Scientist: A valine in a loop of our target, glucosamine 6-phosphate N-acetyltransferase, offers its backbone for hydrogen bonding with the CDR3 of a nanobody.

The target sequence is: MHMKKSGDYYVTVVEDVTLGQIVATATLIIEHKFIHSCAKRGRVEDVVVSDECRGKQLGKLLLSTLTLLSKKLNCYKITLECLPQNVGFYKKFGYTVSEENYMCRRFLK

The starting nanobody is: QVQLQESGGGLVQAGGSLRLSCAASRSISDFLSTNWYRQPPGMQRELVATIFRRGEILYADSVKGRFTISRDRARNTVYLQMNSLKPEDTGVYYCNALEKDDDGLGLLNYWGQGTQVTVSS

Predicted complex (target, then binder):
């Protein structure tokens, strides 16, 4: 497992050295809510696991690692957005559905 | 369906430079990352460099400081500038792209055919 810190971004990859390819990723983003970093929130993005390695262990490893990192960085919570069909997956790791909605406005390219 | 085509390989003397190109058949902005791998003769394929969607870059320790990954979104092309080449850098270099699948948790890999790099002493 490799992790790269770039400012408030922590990009993690899992490489299978026998297959010679990346088999899983996840990113943690630290969001500052107040001037002087008085409160922080972790946000998880880009969680993917290859079908050959799609098992609870790789996803669990990545999410547990990012959760621990969020706690070490004094985040008061960790959040994410996911497709409706993936809600059950994240509930296994202690996530609950928020009362708030994610709203998006896309600008044409 | 994504097609990746590598070019720029060849024979070069130690200490020389090569620039590899990887042209994608689709917008490289849609990928989670674009990667360069290499397979030395008789060895397993190994990751050389990665550029992530947001611009973060990783290098293998063996190439850090000598190789540079970059991209040109307008041309849908990712590059690997290889400087100070060593005989140990000899191998087939592959372009690889990662993308989320339709269910949002799966990982799709796309591979090019590879381009040979040979570094003579």
């Amino acid at each position: 497992m490799h992790m790269k810190k770039s400012g408030d971004y922590y990009v993690t990859v899992v490489e299978d050295v026998t297959l010679g390819q990346i088999v899983a990723t996840a990113t943690l983003i630290i969001e500052h809510k107040f001037i002087h970093s008085c409160a922080k929130r972790g946000r998880v993005e880009d969680v993917v696991v290859s079908d050959e390695c799609r098992g609870k262990q790789l996803g669990k490893l990545l999410l547990s690692t990012l959760t621990l990192l969020s706690k070490k960085l004094n985040c008061y919570k960790i959040t994410l957005e996911c497709l409706p069909q993936n809600v059950g997956f994240y509930k296994k790791f202690g996530y609950t559905v928020s009362e708030e909605n994610y709203m998006c406005r896309r600008f044409l390219k | 369906q994504v097609q990746l085509q590598e070019s720029g390989g060849g024979l070069v003397q130690a200490g020389g430079s090569l620039r590899l190109s990887c042209a994608a058949s689709r917008s490289i902005s849609d990928f989670l990352s674009t990667n360069w791998y290499r397979q030395p003769p008789g060895m397993q394929r190994e990751l050389v460099a990665t550029i992530f969607r947001r611009g973060e870059i990783l290098y293998a320790d063996s190439v850090k400081g000598r190789f540079t990954i970059s991209r040109d979104r307008a041309r849908n092309t990712v590059y690997l500038q290889m400087n100070s080449l060593k005989p140990e850098d000899t191998g087939v270099y592959y372009c690889n792209a990662l993308e989320k699948d339709d269910d949002g948790l799966g990982l799709l890999n796309y591979w090019g055919q590879g381009t040979q790099v040979t570094v003579s002493s």

How should I read mutations in this binder?

Colleague: All structures and outcomes are computed rather than measured, with each effect coming from a comparison of predicted interfaces. Each mutant is judged against the working design, the best so far. Numbering runs sequentially along each chain, with no antibody scheme, which makes that valine target V49.

Scientist: True or false: G104→L changes binding very little.

Colleague: False; predicted binding deteriorates sharply. This CDR3 glycine just grazes target V47, V48, L83 and N86, and with leucine the complex cannot be placed reliably. The loop may need glycine's small size or backbone freedom, so G104 stays.

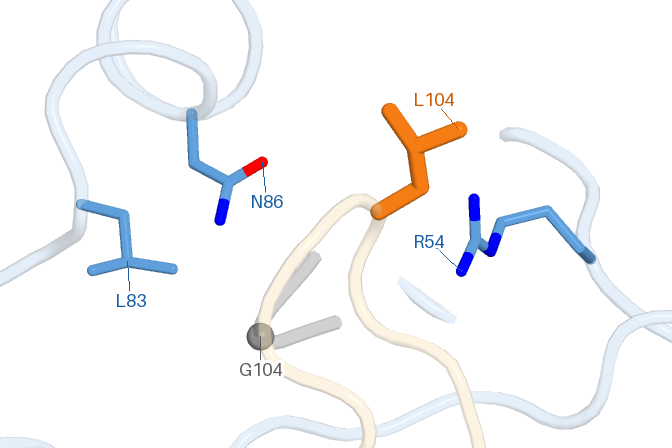
G104→L is laid onto the earlier design's pose, with the old residue gray, the new side chain orange and target R54, L83 and N86 blue. Dashes in these pictures mark polar contacts in a single prediction; the text follows the consensus of the predictions, so the two can differ.

Scientist: Would you estimate that D101→W improves, impairs or maintains binding?

Colleague: It likely impairs it, by the prediction. In CDR3, D101 forms a salt bridge with target R54, though it also lies near the like-charged target D51. Tryptophan yields no dependable pose. Losing the charge pair or adding bulk could be responsible.

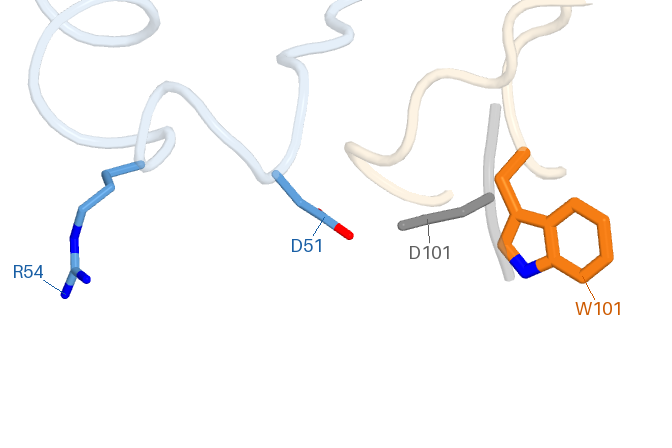
D101→W is shown with target D51 and R54.

Scientist: Is complex formation favoured or disfavoured by L98→W?

Colleague: Strongly disfavoured, as modelled. L98 in CDR3 rests against target I22, a natural pairing of aliphatic side chains. The mutant has no trustworthy arrangement to inspect, but the indole ring is plausibly too large for that space.

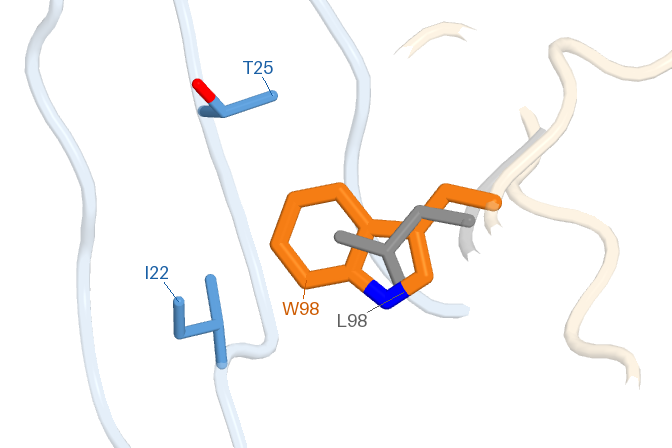
L98→W is shown with target I22 and T25.

Scientist: For L32→Y, which way does binding move, if at all?

Colleague: Steeply downward in the prediction. L32 in CDR1 lies against target D46 and V48, whereas tyrosine leaves the binding mode uncertain. I infer that a long, rigid ring with a polar tip fits poorly there.

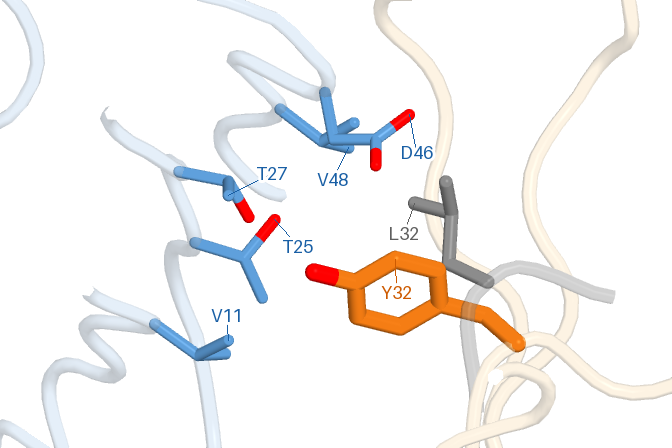
L32→Y appears among target V11, T25, T27, D46 and V48.

Scientist: Is L58→I harmful or helpful?

Colleague: Neither, apparently; computed binding is about the same. Either isomer at this CDR2 position leans on target K4. Binder L47 loses its contact with target I22 at no evident cost. The starting sequence remains the working design.

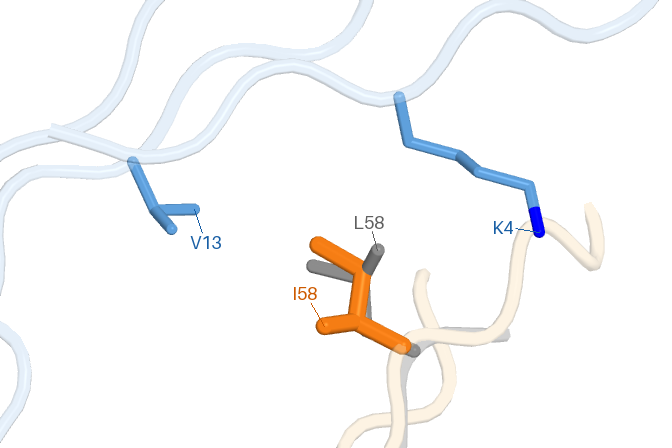
L58→I is shown with target K4 and V13.

Scientist: True or false: N35→P makes little difference to binding.

Colleague: False; predicted binding improves, and P35 joins the working design. Before and after, this CDR1 residue only brushes target I22. Elsewhere, binder Y37 gains a hydrogen bond to target E15, while binder L47 and K100 stop packing against target I22 and D46, respectively, and binder D103 loses its salt bridge to target R54. These contacts do not clearly explain the gain; proline may subtly change how the nanobody sits.

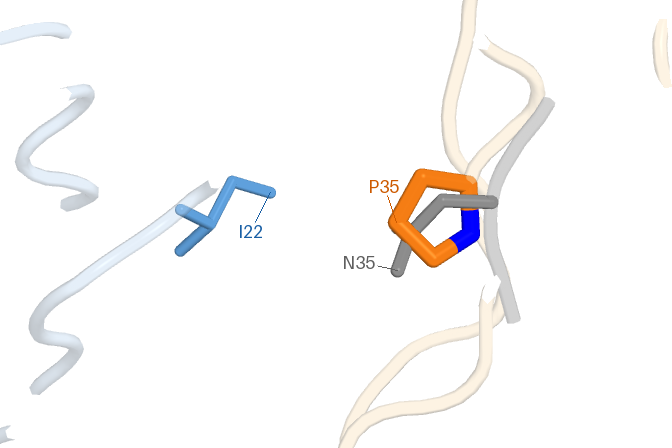
N35→P is shown with target I22.

Scientist: What is your estimate for D103→T/L107→I: improved, impaired or maintained?

Colleague: Likely improved, as computed, so both CDR3 mutations are carried forward. T103 keeps the backbone hydrogen bond to target N86 and adds one to target Q85. I107 retains leucine's packing on target V23, V48 and S50 and extends it to V49, although binder W111 parts from target Q21. The branched isoleucine may suit this valine-rich patch, but neither mutation can be credited alone.

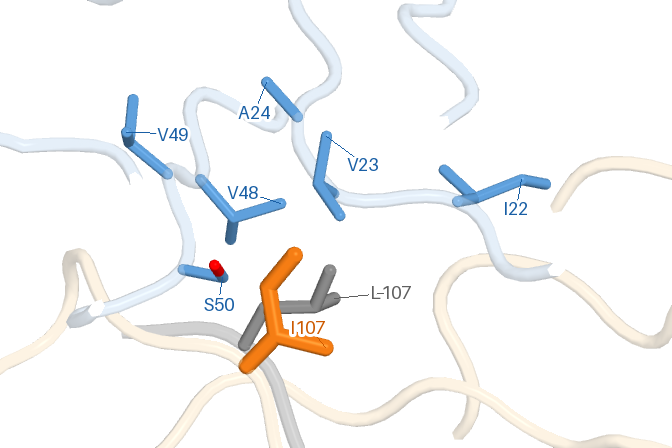
L107→I appears among target I22, V23, A24, V48, V49 and S50.

Scientist: Does I107→R favour or disfavour the complex?

Colleague: It is predicted to disfavour it. Arginine still touches target V23, V48 and S50, and adds hydrogen bonds to target Q21 and the I22 backbone, plus a salt bridge to target E52. However, packing on target V49 disappears, as does the bond from binder Y37 to target E15. The new polar contacts seem not to repay those losses, so I107 stays.

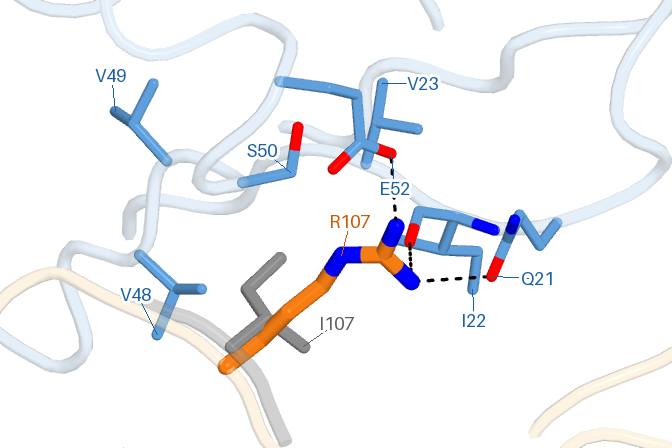
I107→R appears among target Q21, I22, V23, V48, V49, S50 and E52.

Scientist: What is the direction of any change with R53→K?

Colleague: There is no clear predicted change. R53 in CDR2 forms salt bridges with target E45 and D46, while lysine scarcely reaches D46. Those bridges may contribute less than their appearance suggests, or a nearby positive charge may suffice. The working design keeps arginine.

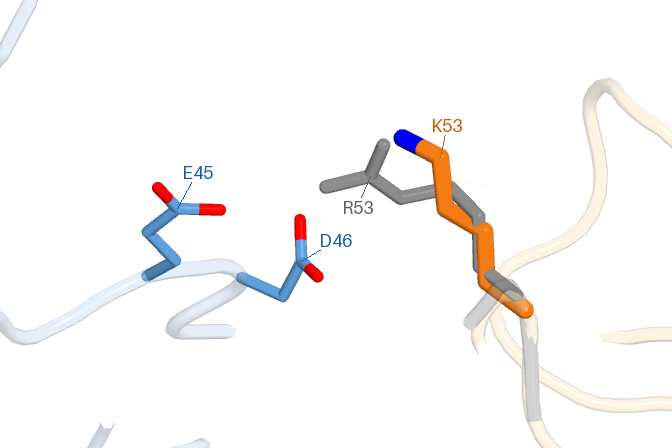
R53→K is shown with target E45 and D46.

Scientist: Does E56→V harm or help?

Colleague: It apparently helps predicted binding, and V56 is adopted. Glutamate at this CDR2 position packs only against target V11, whereas valine also meets target K4 and S6. A compact, uncharged side chain probably lies better on these strands, even though binder R54 gives up its salt bridge to target D46.

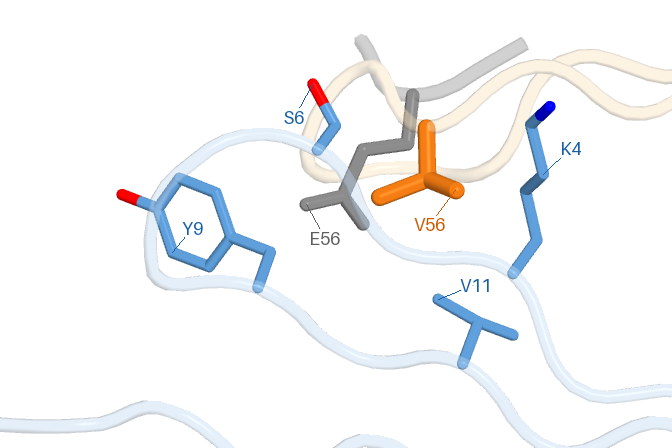
E56→V appears with target K4, S6, Y9 and V11.

Scientist: True or false: I57→L leaves binding much as it is.

Colleague: True, in the prediction, and I57 stays. Both side chains at this CDR2 position hardly touch target K4, so they probably have little to contribute. Binder K64 comes near that like-charged lysine and binder R45 loses packing on target G20, without much net effect.

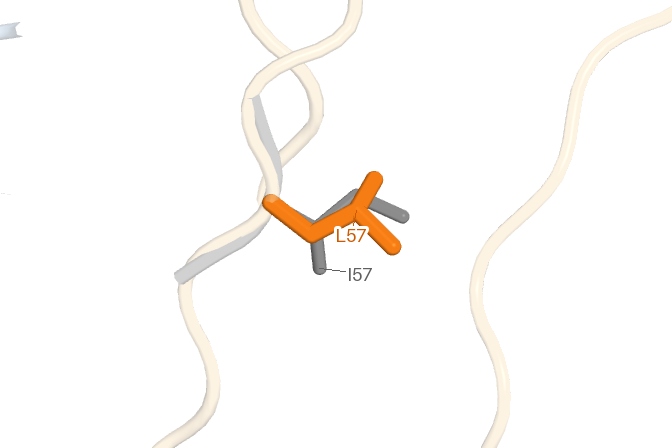
I57→L is shown with no target residue close enough to be drawn.

Scientist: Would R53→Y/L105→F improve, impair or maintain binding?

Colleague: It is expected to impair it, so neither is kept. Y53 replaces the salt bridges to target E45 and D46 with a hydrogen bond to E45. In CDR3, F105 preserves leucine's backbone bond to target V49 and its packing on target N86 and F89, and also reaches target V47 and Y90. The lost charge or the larger ring might be the cost; this pair cannot separate them.

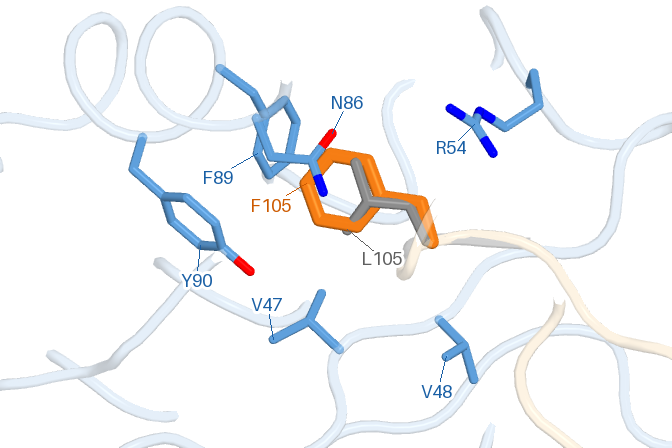
L105→F appears among target V47, V48, R54, N86, F89 and Y90.

Scientist: Is the complex favoured or disfavoured by the binder's R54→Y?

Colleague: Neither; modelled formation is essentially unaffected. This CDR2 arginine packs against target Y9 and pairs with target E45, but sits near the positive target R43. Tyrosine lies against target Y9, I29 and E45 and hydrogen bonds to E45. Added packing and relief from repulsion may balance the lost salt bridge. Arginine is retained.

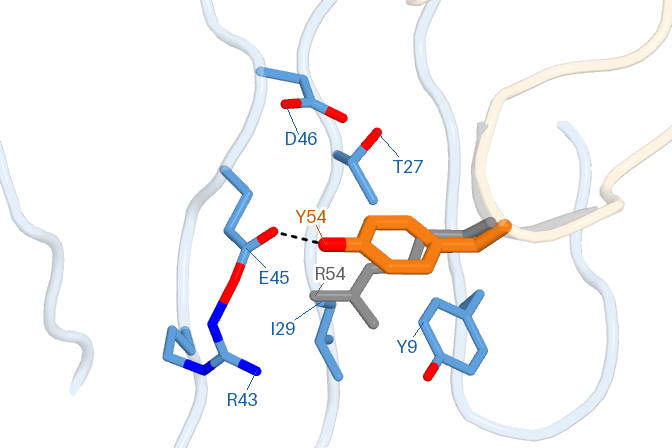
Binder R54→Y appears among target Y9, T27, I29, R43, E45 and D46.

Scientist: Which way, if any, does R53→K/I107→M move binding?

Colleague: Downward, as computed, and the working design stands. K53 keeps a salt bridge to target D46 but not E45. M107 spreads onto target I22 and A24 and leaves V49. Binder K100 gains a salt bridge to target D46, among other shifts, while binder Y37 loses its bond to target E15. Since R53→K alone is about neutral in an earlier design, I suspect the methionine.

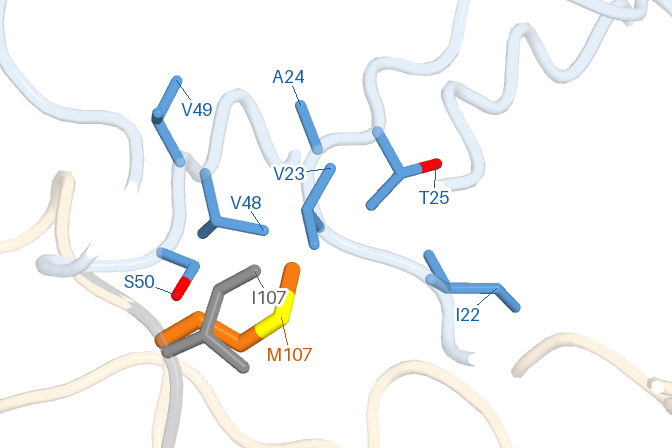
I107→M appears among target I22, V23, A24, T25, V48, V49 and S50.

Scientist: Is T103→S harmful or helpful?

Colleague: Neither, going by the prediction. Serine makes the same backbone hydrogen bonds to target Q85 and N86, which suggests that threonine's methyl group adds little. T103 remains.

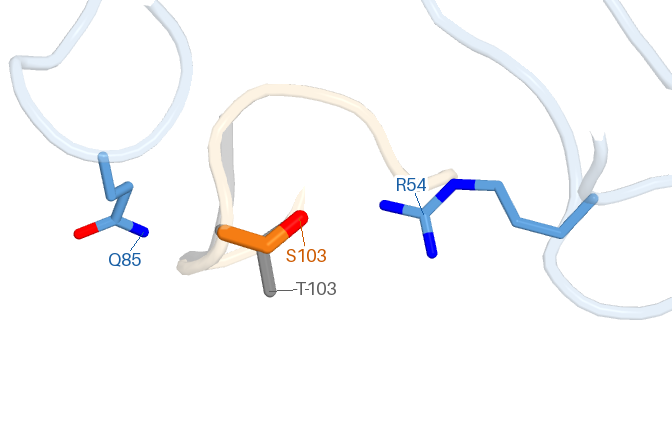
T103→S is shown with target R54 and Q85.

Scientist: True or false: I107→M on its own changes binding very little.

Colleague: False; modelled binding deteriorates, which supports that suspicion. Methionine again gains target A24 at the expense of V49, and binder Y37 again loses its bond to target E15. Arginine here brings those losses too, so a long side chain may displace the binder enough to disturb its framework contacts.

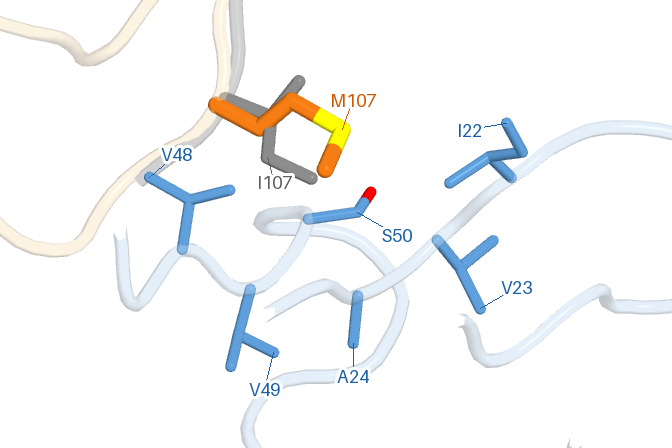
I107→M is shown with target I22, V23, A24, V48, V49 and S50.

Scientist: Estimate whether F52→K improves, impairs or maintains binding.

Colleague: It likely impairs predicted binding. The CDR2 phenylalanine covers target V11 and V13. Lysine keeps V11 and hydrogen bonds to target T25, but lets go of V13. Binder I57 and L58 pick up contacts with target K4, and L58 with target V13, yet these seem a poor substitute for a ring over a hydrophobic strand. F52 stays.

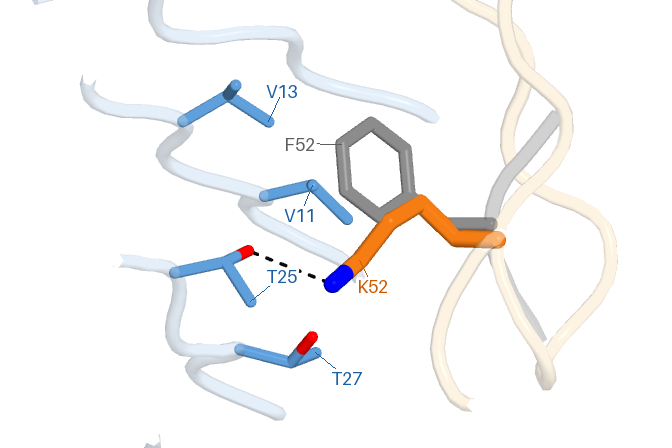
F52→K appears with target V11, V13, T25 and T27.

Scientist: Is complex formation favoured or disfavoured by K100→V/G106→W?

Colleague: Disfavoured, in the prediction, so both CDR3 mutations are dropped. V100 touches target V48 as lysine does. G106 only skims the target, whereas tryptophan presses on target V49, S50, D51 and R54. Binder I107 gains a backbone bond to target V49, but binder L32 trades target V48 for T25 and binder R53 loses its bridge to target E45. The interface seems to shift unfavourably, though either mutation could be the cause.

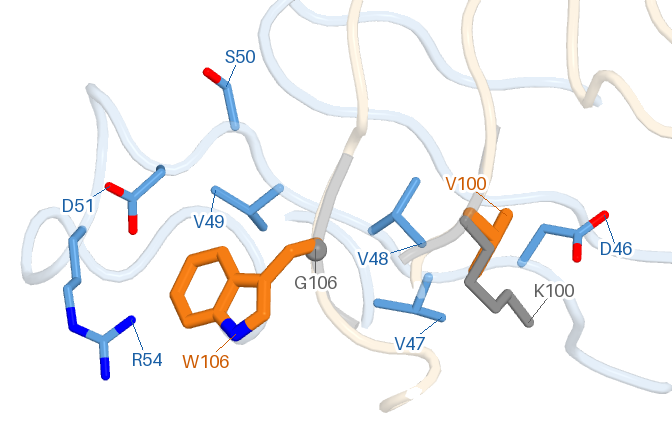
K100→V/G106→W appears among target D46, V47, V48, V49, S50, D51 and R54.

Scientist: Which design comes out best overall?

Colleague: The one carrying N35→P/E56→V/D103→T/L107→I. It is predicted to bind far better than the start, with a confidently modelled interface.

Its sequence is: QVQLQESGGGLVQAGGSLRLSCAASRSISDFLSTPWYRQPPGMQRELVATIFRRGVILYADSVKGRFTISRDRARNTVYLQMNSLKPEDTGVYYCNALEKDDTGLGILNYWGQGTQVTVSS

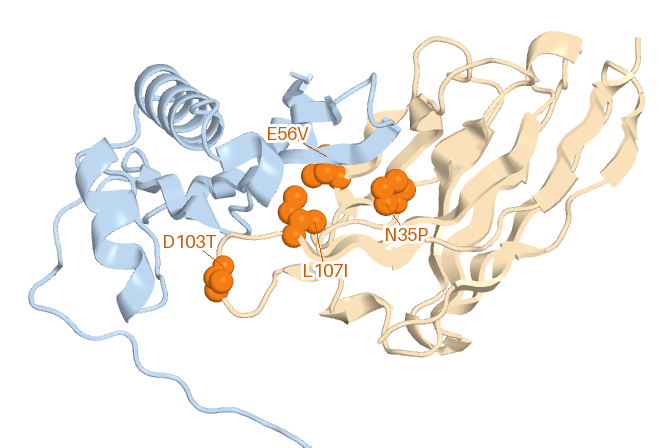
The whole final complex shows the target in pale blue, the binder in pale orange and the side chains that differ from the start as orange spheres.

Scientist: So what does this target want from a binder?

Colleague: The predictions favour closely fitted hydrophobic side chains on its valines and isoleucine. Binder I107 covers target V23 and V48 through S50, binder L32 meets target V48, and binder L98 meets target I22. Along the strands, they favour an aromatic F52 over target V11 and V13, with a compact V56 nearby. Proline is preferred to asparagine at binder position 35, for unclear reasons.

Hydrogen bonds involving backbone atoms accompany that packing: binder L105 with target V49, threonine or serine at binder 103 with target Q85 and N86, and framework Y37 and R45 with the target stretch from L19 to I22. Near the acidic target E45 and D46 there is some latitude, since binder 53 accepts lysine and binder 54 accepts tyrosine.

The predictions argue most strongly against leucine in place of binder G104 and large aromatics at binder 32 or 98. They also disfavour tryptophan at binder 101, lysine at 52 and long side chains at 107, where extra contacts do not translate into better predicted binding.